Student: The target is a C39 family peptidase from Lentilactobacillus parafarraginis: MGIMFNYKNYVSQLDETDCGAAALSMILRAYKSKVSIAKIRSVAQTDKNGTTALGLVNAAAHFKIDTKVVKASKSFFSNLPSGISLPIIAHVDKDNGLLHYVVITAVHKNYLVVADPDLTVKVHRVTIDEFDHIWTGIAFLMTRMQDYKP

The starting design is an 83-residue minibinder: MSKKYRVKFELKNGEKFVFKKGILFYIIDDEDKSTAFTEEELLEILEIFGIPPEEVLSKPKYTFNDKSGKLKIEEVDEDEEEQ

Structure prediction before any mutation:
């Protein structure tokens, strides 16, 4: 039994194009703001190809969330830098080209707790080594701006 | 000396710039703190944001328009670059 993600924070995608919007919705809920996928899609300009990284940054900023981006190896999770706040959004490649966004809700010594917008997967544990096989090395570190109000 | 580049995003909530510290790329409001990137670092930034380099670097003023906002890349004059 691992750390339970607050079930009220979980947001599933409706289809593959919604994964970025669902991921950001989960971040916002963790910060006590309820924002729907539909509203996030509108701000992010999500289309048939999903949400671009620029769209994600723009939508986050609209909701008073600062974004930092990293390109790193699995050691990022093994030796998480001080001051990094969870949850964060990670970019993954699920089947050699199926690009996807997931939310890292907890980082433990050897495993992560991942909230996947894919309702067939949802919230699960994965070892850092297993996650590394699908992780593109890109993560979006999202924190509240000074003027953030839930 | 090699050319350097600064990255600007024109988003709905205003202009943002990119500052690098270690492995982190910060999206910041303060243009004066933005990093002057090498071409290699710029290409990494474009990869992170899923932006094909040819759609940016082949255009005057190094611009890319996305539905969510605009990316602009500005060359830094080598004579103006200082420590």
């Amino acid at each position: 039994m691992g750390i339970m993600f607050n079930y009220k924070n979980y947001v599933s995608q409706l289809d593959e194009t919604d994964c970025g919007a669902a991921a950001l919705s989960m971040i916002l809920r963790a910060y006590k703001s309820k924002v729907s996928i539909a509203k996030i899609r509108s701000v992010a300009q999500t289309d048939k190809n999903g949400t671009t990284a620029l769209g994600l940054v723009n939508a986050a900023a609209h909701f008073k969330i600062d974004t930092k981006v990293v390109k790193a190896s699995k050691s990022f999770f093994s030796n998480l830098p001080s001051g990094i706040s969870l949850p964060i959004i990670a970019h993954v490649d699920k089947d050699n080209g199926l690009l996807h966004y997931v939310v890292i809700t907890a980082v433990h010594k050897n495993y992560l707790v991942v909230a996947d917008p894919d309702l067939t997967v949802k919230v699960h544990r994965v070892t850092i080594d297993e996650f590394d096989h699908i992780w593109t090395g890109i993560a979006f570190l999202m924190t509240r701006m000074q003027d953030y109000k839930p | 000396m090699s050319k350097k580049y600064r990255v600007k995003f024109e988003l709905k909530n205003g202009e943002k710039f990119v500052f690098k510290k270690g492995i982190l790329f910060y999206i910041i409001d303060d243009e004066d703190k933005s990093t002057a990137f090498t071409e290699e670092e710029l290409l990494e930034i474009l990869e992170i944001f899923g932006i094909p380099p040819e759609e940016v670097l082949s255009k005057p003023k190094y611009t890319f328009n996305d539905k969510s906002g605009k990316l602009k890349i500005e060359e830094v004059d080598e004579d103006e670059e200082e420590q």

How does it sit on the target?

Tutor: All structures and binding outcomes here are computational predictions, not measured results. The binder's third strand makes backbone hydrogen bonds from Phe25 and Ile27 to the target's Val69 and Thr67. Its helix lays Ile48 and Phe49 on a largely hydrophobic surface, while Phe9 and Leu11 cover target Leu54. Binder Glu47 and Lys67 form salt bridges with target Lys71 and Asp47, respectively. This design is our first reference.

Student: What happens with alanine in place of the binder's Ser68?

Tutor: The modelled interaction gets much stronger. The loop serine hydrogen-bonds to the backbone of target Ala44 and rests against Asn58; alanine only grazes these and their neighbours. Perhaps a small side chain with no hydroxyl to desolvate suits the spot, though the contacts alone don't explain the gain. This variant becomes the reference.

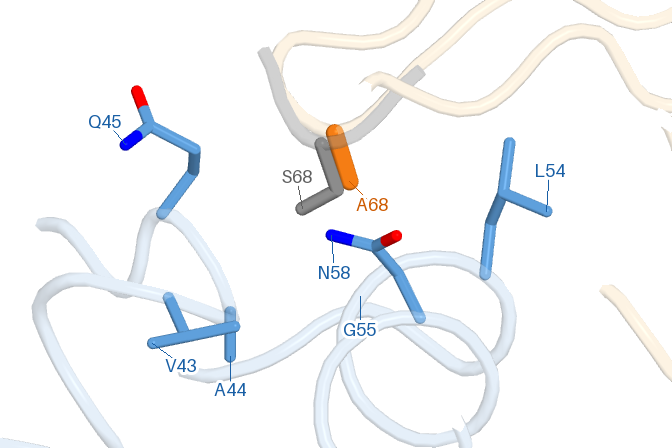
Alanine (orange) in place of Ser68 (gray), with target residues in blue, including Ala44, Gln45 and Asn58. The close-ups each come from a single predicted structure, whose polar contacts are dashed; the text counts only contacts that most of the models share.

Student: And tyrosine in place of Phe49?

Tutor: That weakens the modelled interaction. From the helix, phenylalanine touches target Ala53, Leu54, Val57 and Val69. Tyrosine loses both valines, and binder Ile27 loses its pairing with target Thr67. The added hydroxyl probably sits poorly on this nonpolar patch.

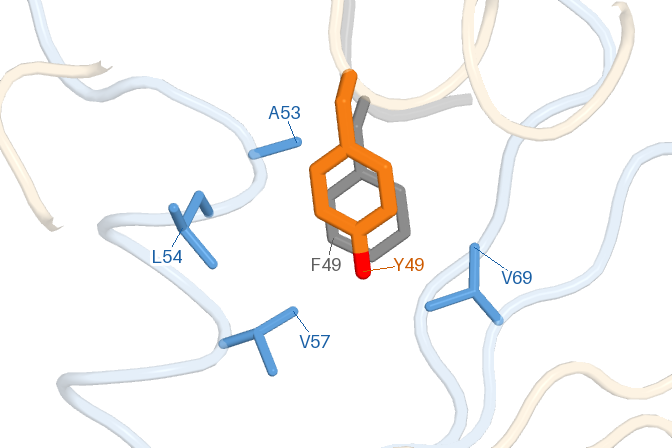
Tyrosine in place of Phe49, with target Ala53, Leu54, Val57 and Val69.

Student: What about tryptophan in place of Glu44, together with lysine in place of Ala68?

Tutor: The modelled interaction gets much weaker. In the reference, the helix's Glu44 leans on target Lys71 and binder Ala68 brushes target Ala44 and Gly55, but the variant cannot be placed reliably. Crowding by larger side chains is plausible, though neither mutation can be blamed individually.

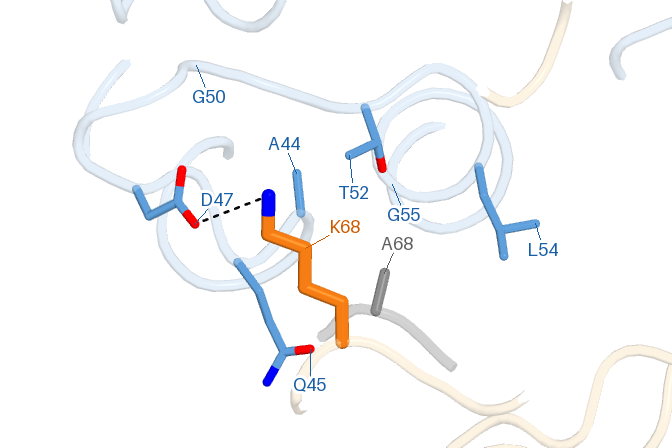
Lysine in place of Ala68, with target residues including Ala44, Gln45, Leu54 and Gly55.

Student: How does glutamine in place of Lys67 fare?

Tutor: The modelled interaction is about unchanged. This loop residue still touches target Gln45, and trades its salt bridge for hydrogen bonds to Asp47 and the backbone of Gly50 and Thr52. These may compensate for the lost charge pair. The reference keeps lysine.

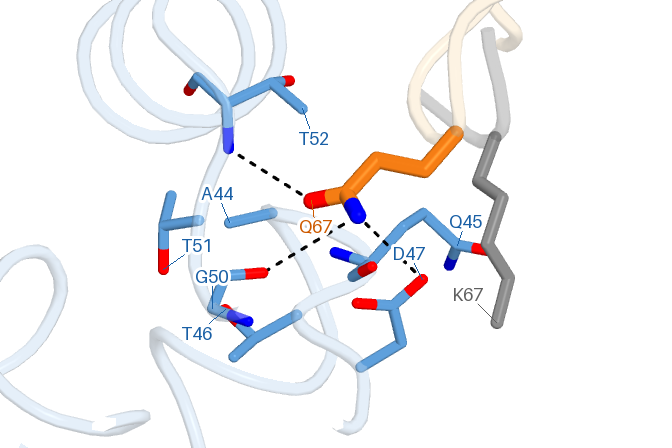
Glutamine in place of Lys67, with target residues including Gln45, Asp47, Gly50 and Thr52.

Student: And glutamate in place of Lys67?

Tutor: Here the modelled interaction becomes far weaker. No dependable arrangement emerges to replace lysine's contacts with target Gln45 and Asp47. Glutamate might reach uncomfortably close to Asp47, but that doesn't establish charge alone as the cause.

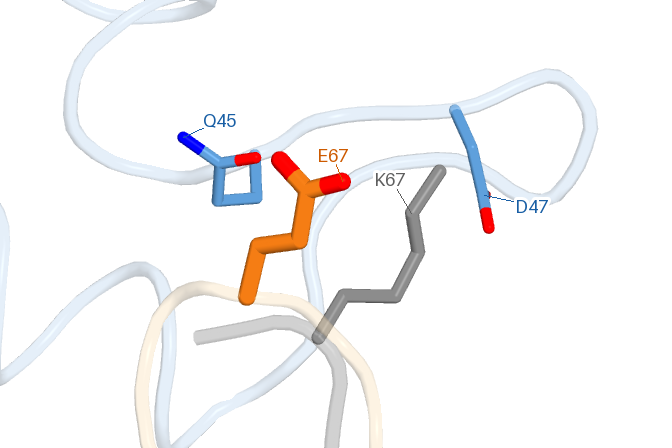
Glutamate in place of Lys67, with target Gln45 and Asp47.

Student: What does glycine in place of Leu11 do?

Tutor: It makes the modelled interaction much weaker. Leucine, on the first strand, lies against target Leu54 and Asn58, whereas glycine holds no lasting contact. Binder Ile27 and Phe49 also lose target Thr67 and Val57, respectively. Glycine removes bulk and adds flexibility, which may loosen the surrounding sheet.

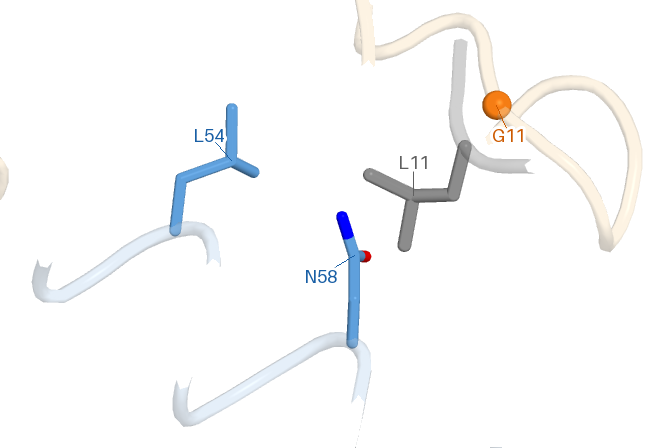
Glycine in place of Leu11, with target Leu54 and Asn58.

Student: Suppose there is valine in place of Phe25?

Tutor: The modelled interaction weakens sharply. Like phenylalanine, valine touches target Val69 and bonds to its backbone. However, binder Ile27 parts from target Thr67, and binder Glu44 from target Lys71, suggesting that the large ring helps position both strand and helix.

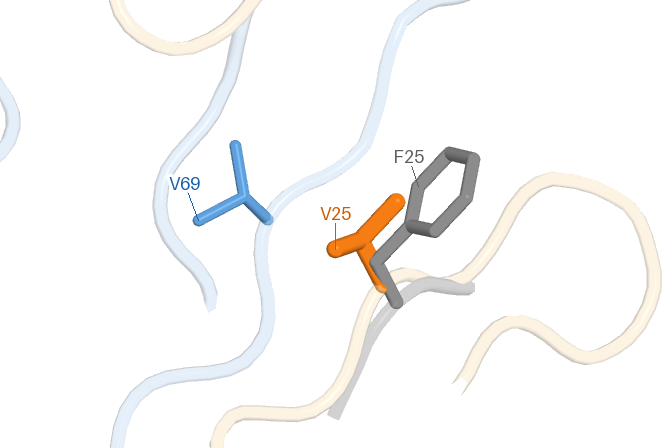
Valine in place of Phe25, with target Val69.

Student: What about arginine in place of Glu44?

Tutor: The modelled interaction holds roughly steady. Either side chain rests against target Lys71 despite their opposite charges, so charge seems to matter little here. Glutamate stays.

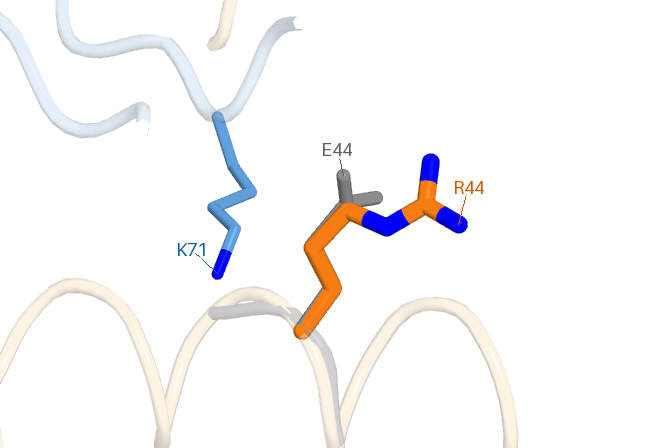
Arginine in place of Glu44, with target Lys71.

Student: And tyrosine in place of Leu11, plus isoleucine in place of Glu47?

Tutor: Together they leave the modelled interaction much weaker. Tyrosine keeps leucine's contacts with target Leu54 and Asn58, but isoleucine gives up the helix's salt bridge and merely skims target Lys71 and Ile138. Binder Ile27 and Glu44 lose contacts too. The missing bridge could matter, as could tyrosine's bulk; this variant cannot separate them.

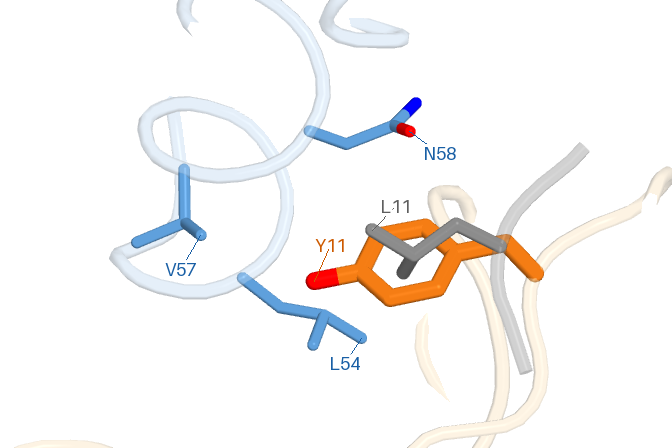
Tyrosine in place of Leu11, with target Leu54, Val57 and Asn58.

Student: What comes of leucine in place of Lys67?

Tutor: A much weaker modelled interaction, with no trustworthy placement of the binder. Leucine can offer target Asp47 neither a salt bridge nor a side-chain hydrogen bond, so this polar neighbourhood may disfavor a hydrocarbon.

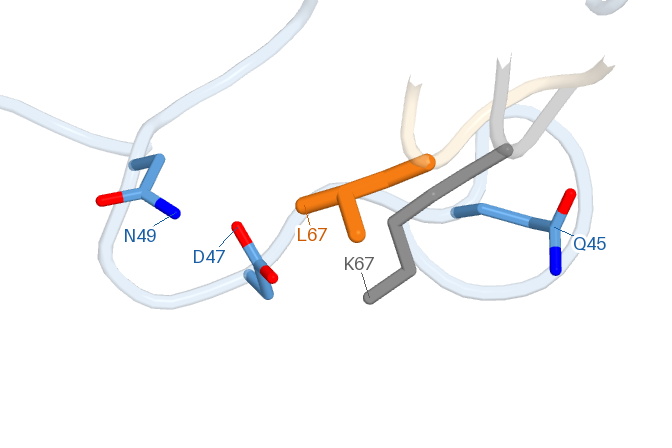
Leucine in place of Lys67, with target Gln45, Asp47 and Asn49.

Student: How about valine in place of Ile48?

Tutor: The modelled interaction gets far weaker. Isoleucine reaches target Val69, Lys71 and Ile138; valine, a carbon smaller, misses Lys71. Binder Ile27 and Phe49 also let go of target Thr67 and Val57. The helix may need that bulk to seat properly.

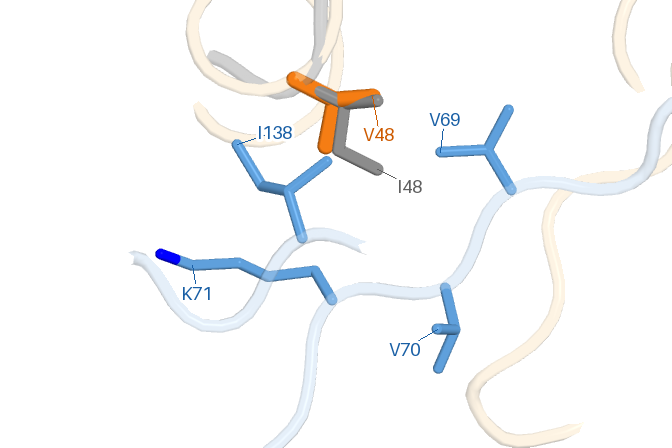
Valine in place of Ile48, with target Val69, Val70, Lys71 and Ile138.

Student: And methionine in place of Ile48?

Tutor: The modelled interaction weakens, though less than with valine. Methionine meets the same target residues as isoleucine, so the contacts don't explain it. Isoleucine's stiffer, branched shape may fit more snugly, and it stays.

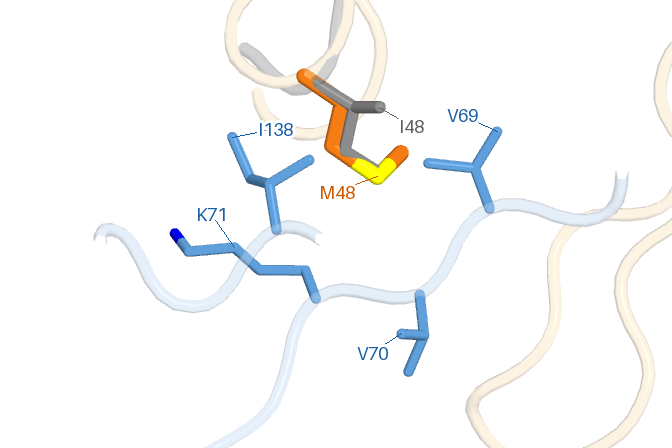
Methionine in place of Ile48, with target Val69, Val70, Lys71 and Ile138.

Student: What about leucine in place of Phe9, with arginine in place of Lys16?

Tutor: This pair strengthens the modelled interaction. On the first strand, leucine keeps phenylalanine's contact with target Leu54. On the second, lysine grazes target Ala61 and Met145, and arginine only Ala61. Binder Lys12 and Asn13 gain hydrogen bonds to target Asn58 and Ala61, and binder Ile23 reaches target Pro81, while binder Leu11, Glu44 and Phe49 shed some packing. The interface appears to resettle, with neither mutation creditable alone. Both enter the reference.

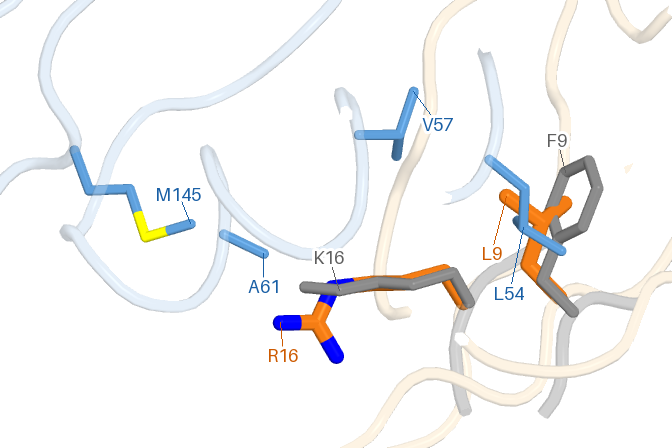
Leucine in place of Phe9 and arginine in place of Lys16, with target Leu54, Val57, Ala61 and Met145.

Student: And valine in place of Tyr26, with leucine in place of Ile27?

Tutor: The modelled interaction gets weaker. Valine preserves tyrosine's contact with target Lys68, but leucine only brushes Val57 and Thr67, without isoleucine's backbone bond. Binder Asn13, Ile23 and Ile48 also lose contacts, although Glu44 regains one. Frayed strand pairing is a plausible cause, and either mutation could contribute.

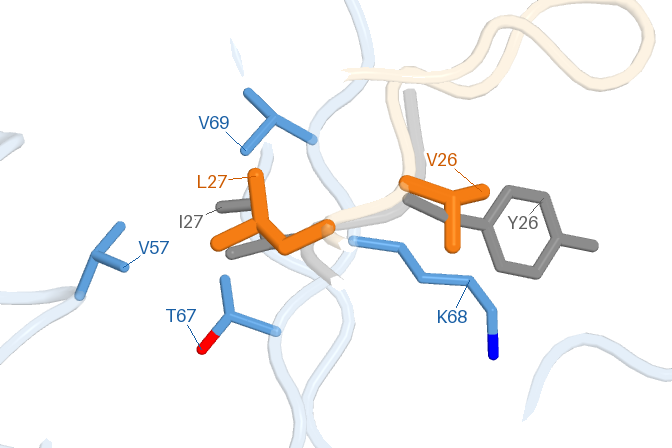
Valine in place of Tyr26 and leucine in place of Ile27, with target Val57, Thr67, Lys68 and Val69.

Student: What does alanine in place of Ser34 do?

Tutor: It leaves the modelled interaction about the same. Neither residue holds a target contact from this loop, and the reference keeps serine.

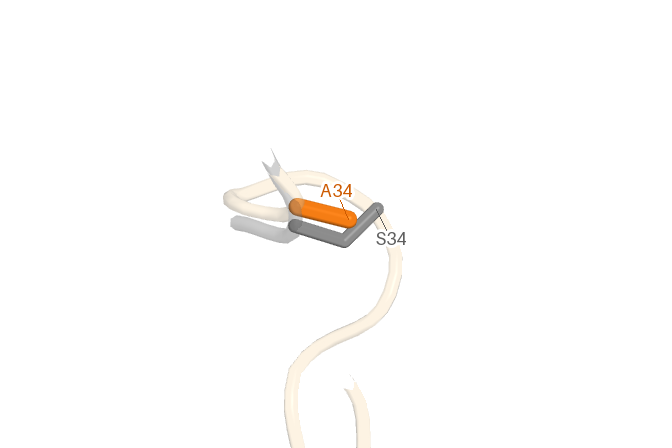
Alanine in place of Ser34, with no target residue close enough to draw.

Student: And leucine in place of Phe37?

Tutor: The modelled interaction grows stronger. Neither side chain at this loop position steadily touches the target, yet binder Leu24 now meets target Pro81, and binder Glu44 returns to target Lys71. The effect is presumably indirect, perhaps through the binder's own packing. The mutation is carried forward.

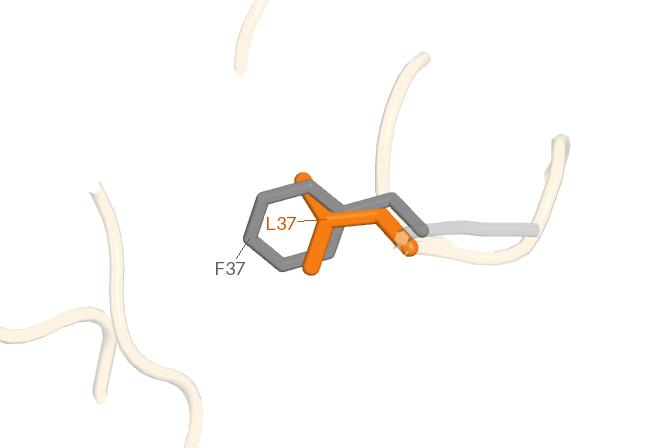
Leucine in place of Phe37, with no target residue close enough to draw.

Student: What happens with aspartate in place of Lys67?

Tutor: The modelled interaction hardly changes. Aspartate keeps the contact with target Gln45, but replaces the salt bridge with a like charge near Asp47. A positive charge therefore seems dispensable. The contrast with glutamate might reflect side-chain length or the changed reference; the contacts don't settle it. Lysine stays.

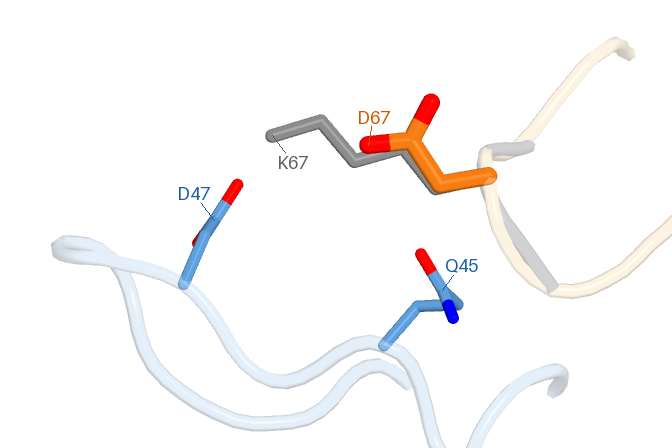
Aspartate in place of Lys67, with target Gln45 and Asp47.

Student: And methionine in place of Ile23?

Tutor: The modelled interaction stays about level. From this loop, both hydrophobic side chains cover target Val70, Phe76 and Pro81, although with methionine, binder Leu24 slips off Pro81. The reference retains isoleucine.

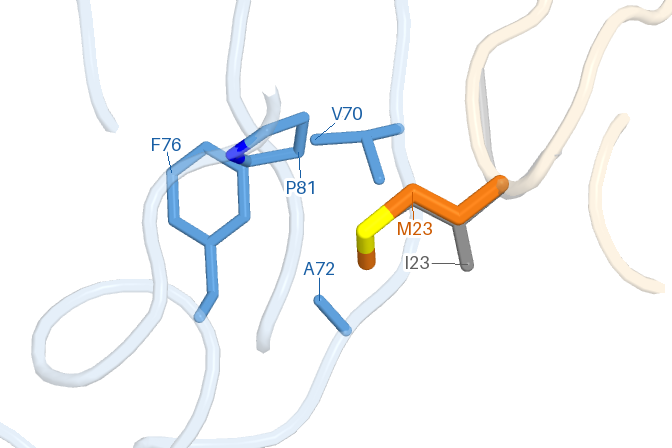
Methionine in place of Ile23, with target Val70, Ala72, Phe76 and Pro81.

Student: Which design comes out best overall?

Tutor: The one with leucine in place of Phe9, arginine in place of Lys16, leucine in place of Phe37 and alanine in place of Ser68. Its interface is confidently predicted, and its modelled interaction is much stronger than the starting design's. Its sequence is: MSKKYRVKLELKNGERFVFKKGILFYIIDDEDKSTALTEEELLEILEIFGIPPEEVLSKPKYTFNDKAGKLKIEEVDEDEEEQ

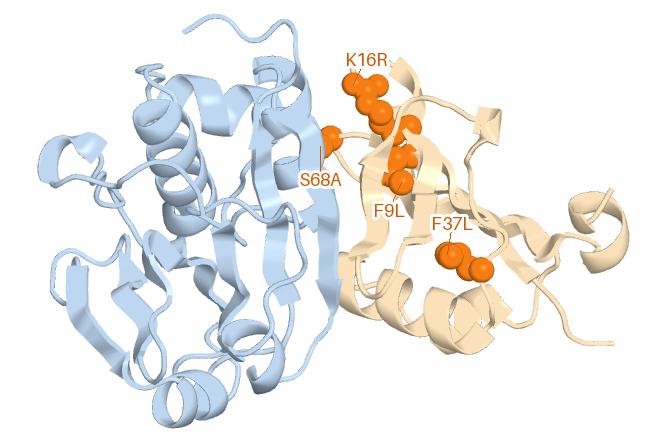
The final complex, with the target pale blue, the binder pale orange and side chains that differ from the start as orange spheres.

Student: So what does this target want from a binder?

Tutor: The predictions favor a strand paired with target Thr67 and Val69 through binder Ile27 and Phe25; many variants predicted to be weaker lose the Thr67 pairing. Around it, the predictions favor well-fitted hydrophobic side chains on the binder: a large ring at 25, isoleucine at 48, phenylalanine at 49 and leucine at 11, with isoleucine or methionine at 23. Binder Glu47 keeps its salt bridge to target Lys71, though its separate worth is unknown.

In the binder's loops, the predictions prefer alanine at 68 and, away from the interface, leucine at 37. Position 67 accepts polar lysine, glutamine or aspartate, but glutamate and leucine fare badly. The predictions also discourage shrinking the side chains at 11, 25 or 48, putting flexible methionine at 48, or adding a hydroxyl at 49.